# Mutating a nanobody against a YlxR family protein

The target was a YlxR family protein from an Anaerolineae bacterium: MAKKKHIPQRTCIGCRTVKSKRDMIRIVRTPAQTLIIDSTGKANGRGVYVCTETQCLEKGLKKERLAQALKITPSDEVVAQLFRSVHDELSKA

The starting nanobody was: QVQLVESGGGLVQAGGSLRLSCAASGFTISTYTTHWYRQAPGKEREWVAAIGSGDGLTHYADSVKGRFTISRDNAKNTVYLQMNSLKPEDTAVYYCNVFGARRSRGRANYWGQGTQVTVSS

Computed backbone of the complex, before any changes:
Amino acid sequence: MAKKKHIPQRTCIGCRTVKSKRDMIRIVRTPAQTLIIDSTGKANGRGVYVCTETQCLEKGLKKERLAQALKITPSDEVVAQLFRSVHDELSKA
Amino acid sequence: QVQLVESGGGLVQAGGSLRLSCAASGFTISTYTTHWYRQAPGKEREWVAAIGSGDGLTHYADSVKGRFTISRDNAKNTVYLQMNSLKPEDTAVYYCNVFGARRSRGRANYWGQGTQVTVSS
């Protein structure tokens, strides 16, 4: 039997459970100190992961949770923009 | 059968107020995130506000922050958009969207038919 491809696992910042990263969205603090969604996995910067499940997204995209994970305190506007961007990314599926 | 129905639109003078409703049937609206979008003639659809599942954390676009308030009444299975200090540029068809995923309940991406808001100067 051919060995199956290994899919790396990451901890979700929302539910704090280890899962396959293919089931997650990567959020990156870029060197320019902006927060973006990284659909490629190749964006430069400090990255964290969150499950695409609604409860995980809502917990993980809270200001305090993002600040702890990314070492930058986002404004309410940035959190709202990120929340909107996640919705837009997931609605493409 | 799932349905979202927007209501509460109408004609109002600048500076006025309206309250939009998004009533859900066939599912529990608080299970997922609810968004309001709007689309003016000849423009792309614009995100306006969101209220999260459960405890209902709210988010707003800069263009409406401080003037619009999104809320939810779980007993009525309805999400509201209170719109104050209306401006002519708020003129649009407003759409309710319910979106999200749950392991036990699957994915939701439901849209209403829209309700017209017209703000005269």
């Amino acid at each position: 039997m051919a060995k199956k491809k290994h899919i790396p696992q990451r901890t979700c910042i929302g539910c704090r459970t280890v899962k396959s990263k293919r089931d997650m969205i990567r959020i990156v603090r870029t060197p320019a100190q902006t927060l973006i969604i990284d659909s490629t996995g190749k964006a430069n910067g400090r990255g964290v992961y969150v499950c695409t499940e609604t409860q995980c997204l809502e917990k993980g995209l809270k200001k305090e949770r993002l600040a702890q994970a990314l070492k930058i305190t986002p404004s309410d506007e940035v959190v709202a923009q990120l929340f909107r961007s996640v919705h837009d990314e997931l609605s493409k599926a | 059968q799932v349905q979202l129905v927007e209501s509460g639109g109408g004609l109002v003078q600048a500076g006025g107020s309206l309250r939009l409703s998004c009533a859900a049937s066939g599912f529990t609206i608080s299970t997922y995130t609810t968004h309001w979008y709007r689309q003016a003639p000849g423009k792309e659809r614009e995100w306006v506000a969101a209220i999260g599942s459960g405890d209902g954390l709210t988010h707003y676009a800069d263009s409406v922050k401080g003037r619009f308030t999104i809320s939810r009444d779980n007993a009525k299975n309805t999400v509201y958009l209170q719109m104050n200090s209306l401006k002519p540029e708020d003129t649009a068809v407003y759409y309710c969207n319910v979106f999200g995923a749950r392991r036990s309940r699957g994915r939701a991406n439901y849209w209403g038919q829209g309700t017209q808001v017209t703000v005269s100067s």

The site was mostly helical. Target F83 and H87 offered their rings to the nanobody's CDRs and framework, target E58 hydrogen-bonded to CDR1 and CDR2, and target E53 to Q55 met CDR3. Numbering is sequential along each chain, with no antibody scheme, and mutations always refer to the binder.

All structures and outcomes here were computed, and none was tested experimentally. Each mutant was built from and compared with the incumbent, the best design so far.

## Mutant 1: T33I+S53A

Binder T33 (CDR1) and S53 (CDR2) both hydrogen-bonded to target E58, and T33 also touched target F83. The mutant was predicted to be a far worse binder than the starting design. It could not be placed reliably, perhaps because the carboxylate lost both hydroxyl partners at once.

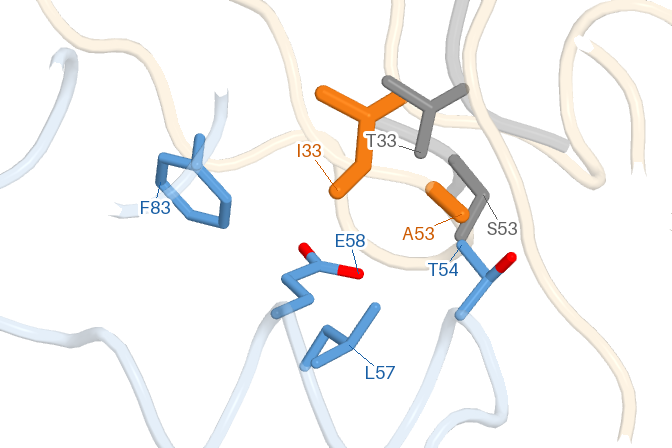
T33I+S53A near target T54, L57, E58 and F83, with old side chains gray, new ones orange and target residues blue. The close-ups each come from a single predicted structure, whose polar contacts are dashed; only those that persist from model to model count as bonds in the text.

## Mutant 2: S53A+A101K

Binder S53 bonded to target E58 through side chain and backbone, while A101 (CDR3) made backbone hydrogen bonds to target T54. The pair enhanced predicted affinity and became the incumbent. The backbone bonds all survived, so the serine hydroxyl looked dispensable here. Lysine may have suited the nearby acidic target E53, though no new contact explained the gain.

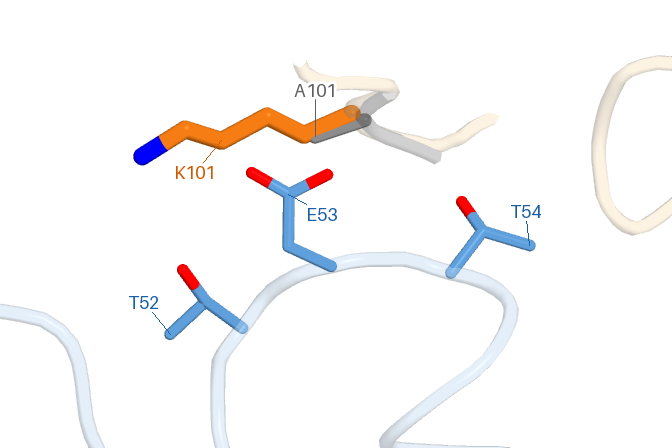
A101K beside target T52, E53 and T54.

## Mutant 3: G52H

Binder G52 (CDR2) only grazed target E58. Histidine seemed to hurt modelled binding badly. No convincing complex emerged, suggesting that the loop, as it then stood, could not accommodate the ring.

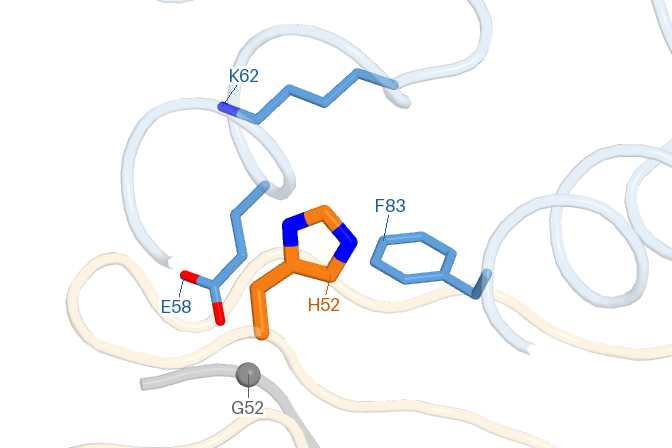
G52H with target E58, K62 and F83.

## Mutant 4: F99Y+G100A

In CDR3, F99 lay against target H87, L90 and S91, and G100 brushed target T54. Here the mutations sharply lowered predicted binding and left no dependable pose. Either a buried hydroxyl or the loss of glycine's flexibility could have been responsible.

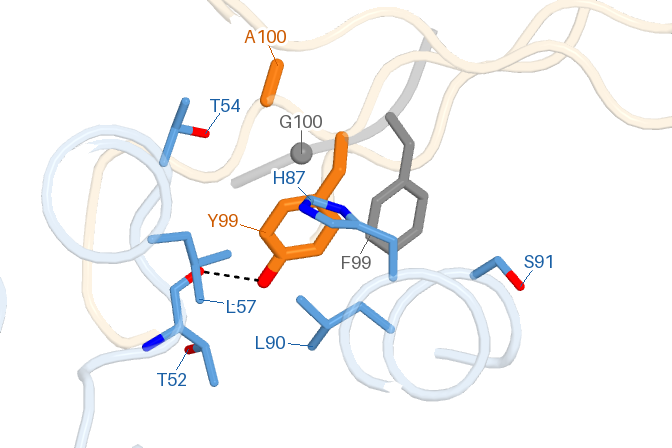
F99Y+G100A among target T52, T54, L57, H87, L90 and S91.

## Mutant 5: G52A+F99W

Binder G52 sat at the edge of target E58, and F99 covered target H87, L90 and S91. This mutant was computed to bind far worse than the incumbent. Its placement was uncertain. Both mutations added bulk, so crowding at either position was plausible.

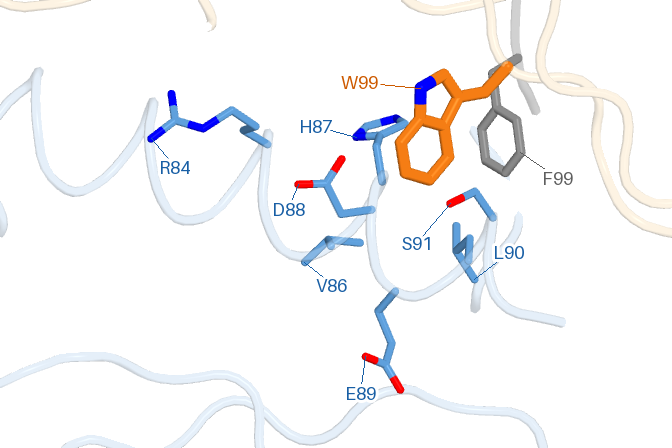
F99W with target residues including H87, L90 and S91.

## Mutant 6: H59W+N97T

Binder H59 (CDR2) rested on target A80 and F83, and N97 (CDR3) hydrogen-bonded to target H87. The pair came out as strongly affinity-lowering in the prediction, with no trustworthy binding mode. Tryptophan may have been too large, or threonine too short to reach its partner.

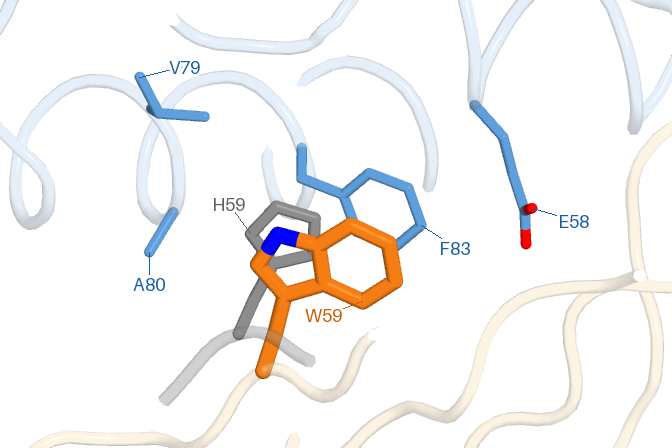
H59W near target E58, V79, A80 and F83.

## Mutant 7: H59M+R107V

Binder H59 contacted target A80 and F83, while R107 (CDR3) only skimmed target L90 and A93. The changes appeared very damaging to predicted binding. M59 touched target V79 and F83, and V107 made no stable contact. The nanobody shifted and its H35 and Y37 lost target H87, which probably contributed to the drop.

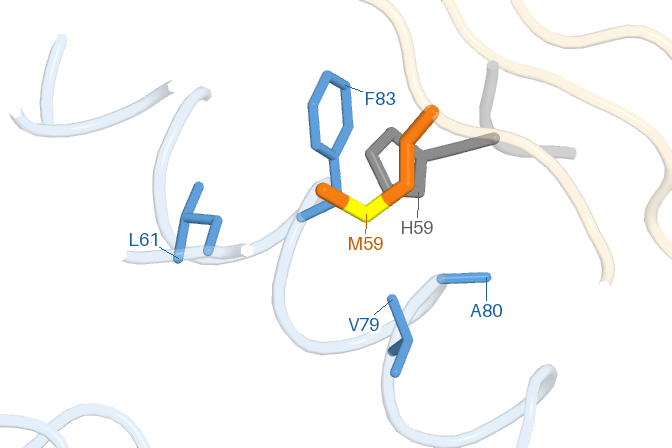
H59M with target L61, V79, A80 and F83.

## Mutant 8: H35V+L57D

Binder H35 (CDR1) touched target F83 and H87, and binder L57 (CDR2) leaned on target K62. Together the mutations lowered computed binding. D57 formed a salt bridge with target K62, but V35 had no lasting contact. Binder T33 also lost its bond to target E58, and binder K65 its salt bridge to target D76. The losses apparently outweighed the new charge pair.

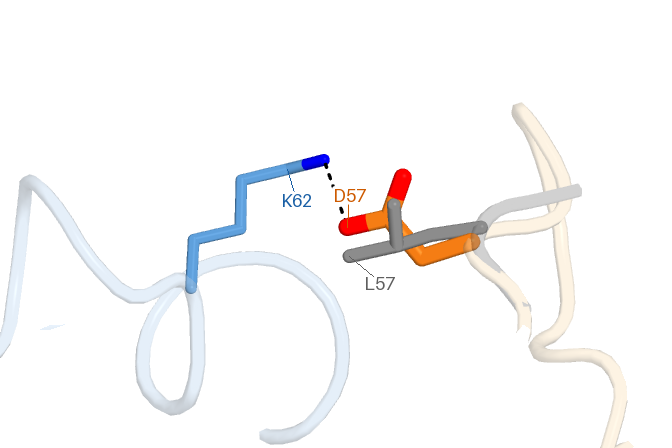
L57D beside target K62.

## Mutant 9: K101A

Binder K101 held target T54 through backbone hydrogen bonds. The revertant was predicted to be a far worse binder than the incumbent, and had no reliable pose. This isolated the lysine as important once S53 was gone. Alanine had made the same backbone bonds in the starting design, so the contacts did not explain it, although charge might have mattered.

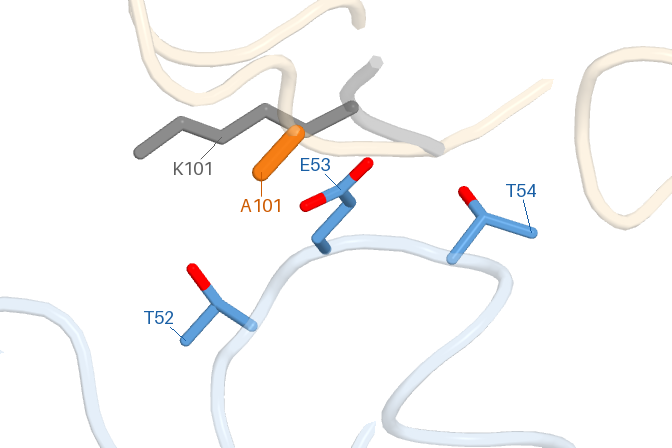
K101A beside target T52, E53 and T54.

## Mutant 10: G54I

Binder G54 (CDR2) made a backbone hydrogen bond to target E58. The mutation was modelled as affinity-enhancing and was carried forward. I54 kept that bond and added contact with target Q55, though binder W47 lost target A80. The branched side chain may have both covered more surface and stiffened the loop.

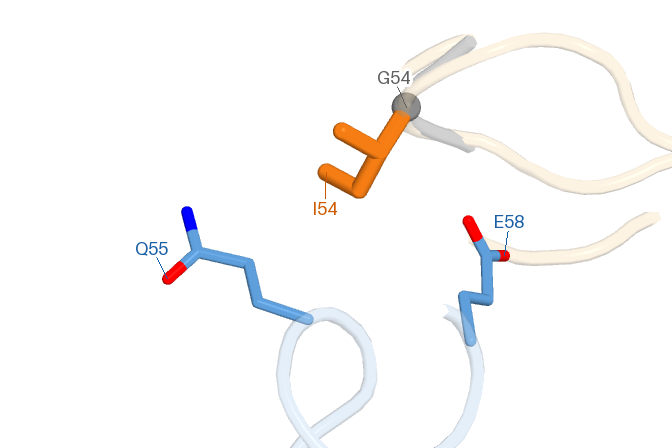
G54I with target Q55 and E58.

## Mutant 11: T33I

Binder T33 hydrogen-bonded to target E58 and touched target F83. Isoleucine seemed to hurt predicted binding. It lay against target T54, E58 and F83, but the hydrogen bond was gone and binder A50 lost target F83. Extra nonpolar contact was apparently a poor trade for a hydroxyl next to a carboxylate.

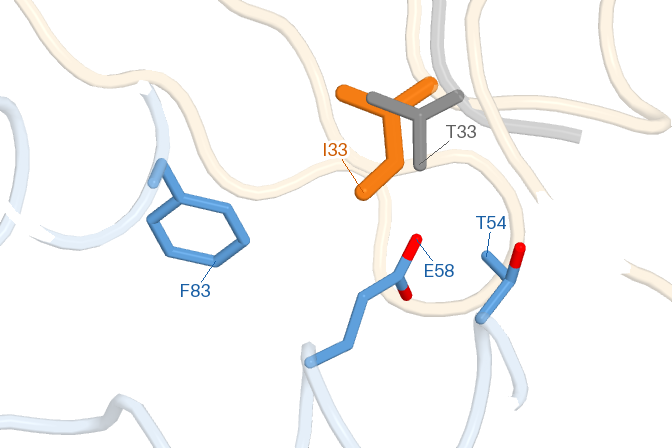
T33I with target T54, E58 and F83.

## Mutant 12: I54T

Binder I54 touched target Q55 and bonded through its backbone to target E58. Here threonine lowered expected binding. It added a hydrogen bond to E58 but gave up Q55, while binder T33 lost its E58 bond and binder D55 its salt bridge to target K62. The new hydroxyl may have competed with the existing network.

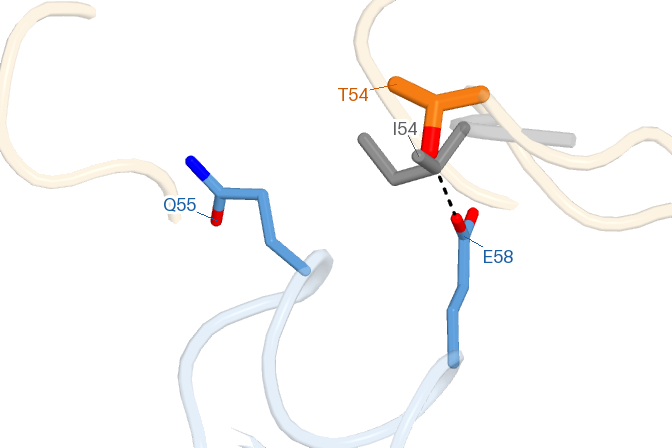
I54T with target Q55 and E58.

## Mutant 13: G52H

Binder G52 still made only glancing contact with target E58. This mutant was predicted to bind better than the incumbent and replaced it. H52 settled against target E58 and F83. The only difference from mutant 3 was G54I, which may have shaped the loop so that the ring fitted.

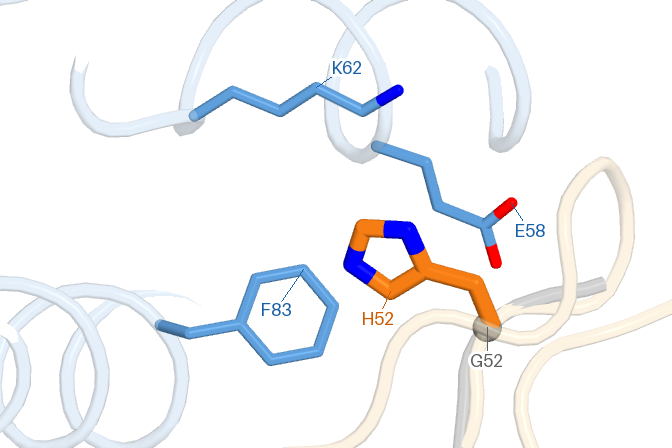
G52H with target E58, K62 and F83.

## Mutant 14: H52G+N97Q

Binder H52 lay against target E58 and F83, and N97 hydrogen-bonded to target H87. The pair was computed to be affinity-lowering. Q97 kept the bond, but G52 hardly reached E58, binder H35 lost target F83, and binder Y37 lost its bond to target D88. Removing the ring could have accounted for the drop, leaving glutamine's effect unresolved.

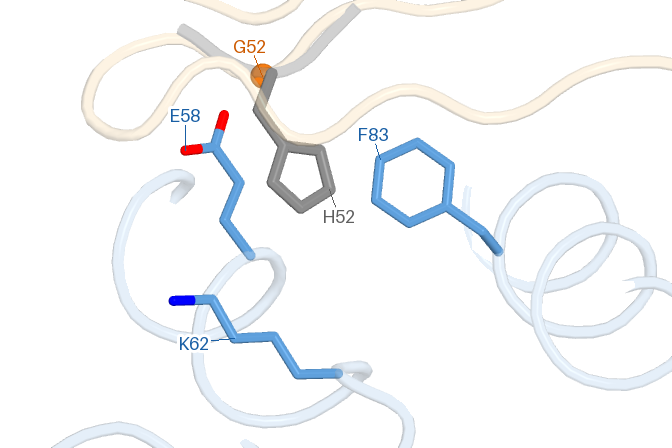
H52G with target E58, K62 and F83.

## Mutant 15: H52G+I54S

The side chains of binder H52 and I54 together covered target Q55, E58 and F83. Replacing them seemed to cost a great deal of predicted binding. G52 offered little contact, and S54 hydrogen-bonded to E58. As in mutant 12, binder T33 lost its E58 bond and binder D55 its bridge to target K62, again suggesting a disruptive hydroxyl.

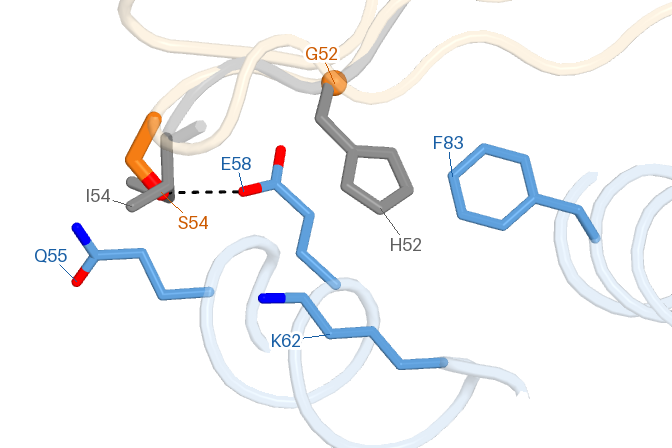
H52G+I54S with target Q55, E58, K62 and F83.

## Mutant 16: T33L

Binder T33 offered its hydroxyl to target E58 and sat against target F83. Here leucine greatly lowered modelled binding. It touched both residues without the hydrogen bond, and binder H35 and A50 lost F83. Its bulk probably disturbed the cluster around that ring.

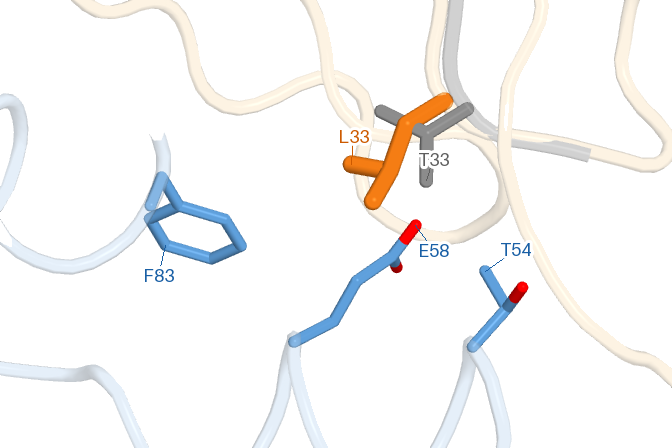
T33L with target T54, E58 and F83.

## Mutant 17: H52K

Binder H52 contacted target E58 and F83. The lysine mutant was expected to be a far worse binder than the incumbent, and could not be docked with confidence. Despite the acidic E58, a flexible cation may have been a poor substitute for a compact ring beside target F83 and K62.

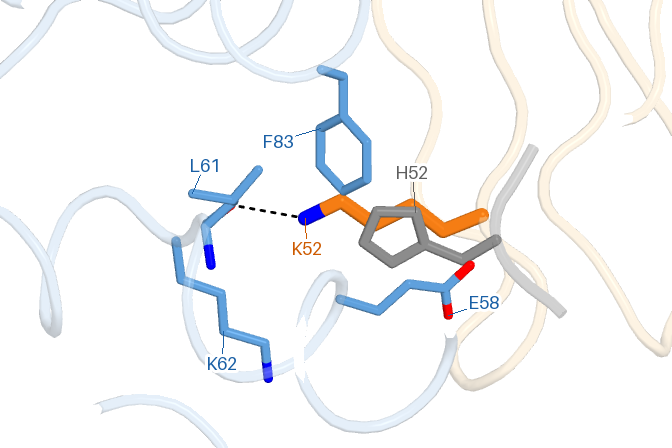
H52K near target E58, L61, K62 and F83.

## Mutant 18: A50R

Binder A50 (CDR2) set its methyl against target F83. Arginine reduced predicted affinity. It still touched F83, but binder T33 lost that ring, and binder H35 and Y37 lost interactions with target H87. New framework contacts with target E77 and A80 suggested that the nanobody had tilted to make room.

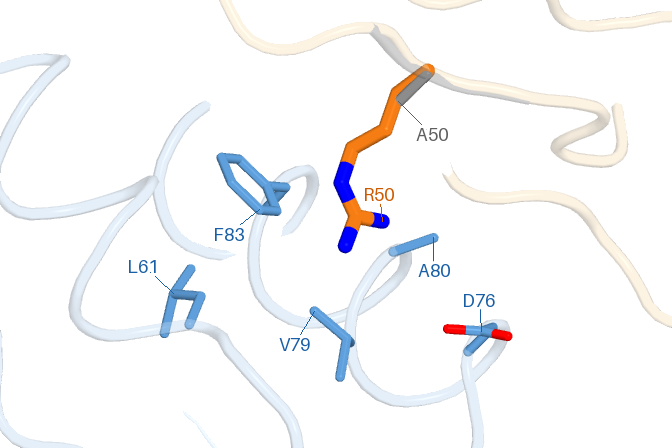
A50R with target L61, D76, V79, A80 and F83, the old binder overlaid on the new pose.

## Mutant 19: F99T

Binder F99 spanned target H87, L90 and S91. Threonine appeared to harm computed binding severely. It hydrogen-bonded to H87 but left L90 and S91, while binder Y37 and T33 lost their bonds to target H87 and E58, respectively. A small polar group probably could not replace the phenyl surface.

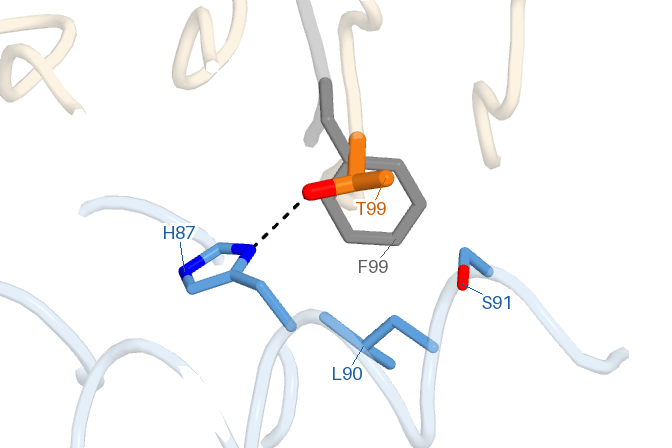
F99T with target H87, L90 and S91.

## What the target wanted

The best design was mutant 13, carrying G52H+S53A+G54I+A101K. It had a confidently modelled interface and was predicted to bind far better than the start.

Its sequence was: QVQLVESGGGLVQAGGSLRLSCAASGFTISTYTTHWYRQAPGKEREWVAAIHAIDGLTHYADSVKGRFTISRDNAKNTVYLQMNSLKPEDTAVYYCNVFGKRRSRGRANYWGQGTQVTVSS

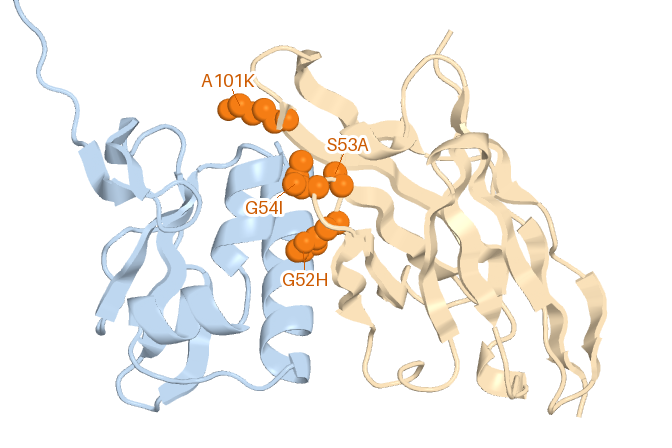
The final complex, with the target pale blue, the binder pale orange and side chains differing from the start as orange spheres.

The predictions favored a close fit around target F83 and H87, supplied by binder T33, H35, Y37, A50, H52, H59, N97 and F99. Alanine at binder position 50 beat arginine, and phenylalanine at 99 beat threonine. Every mutant altering binder H35, H59 or N97, or enlarging F99, also fared worse, though each carried a second mutation.

Around target E58, they favored threonine at binder position 33, backbone hydrogen bonds from CDR2, nonpolar isoleucine at 54, and histidine at 52, which helped only once I54 was present. Beside target T52 to T54, they preferred lysine to alanine at binder position 101.

They disfavored larger aliphatic residues at binder position 33, hydroxyls at 54 and lysine at 52. Mutants that gained a hydrogen bond or salt bridge while loosening the existing contacts with target E58, F83 or H87 were repeatedly predicted to bind worse.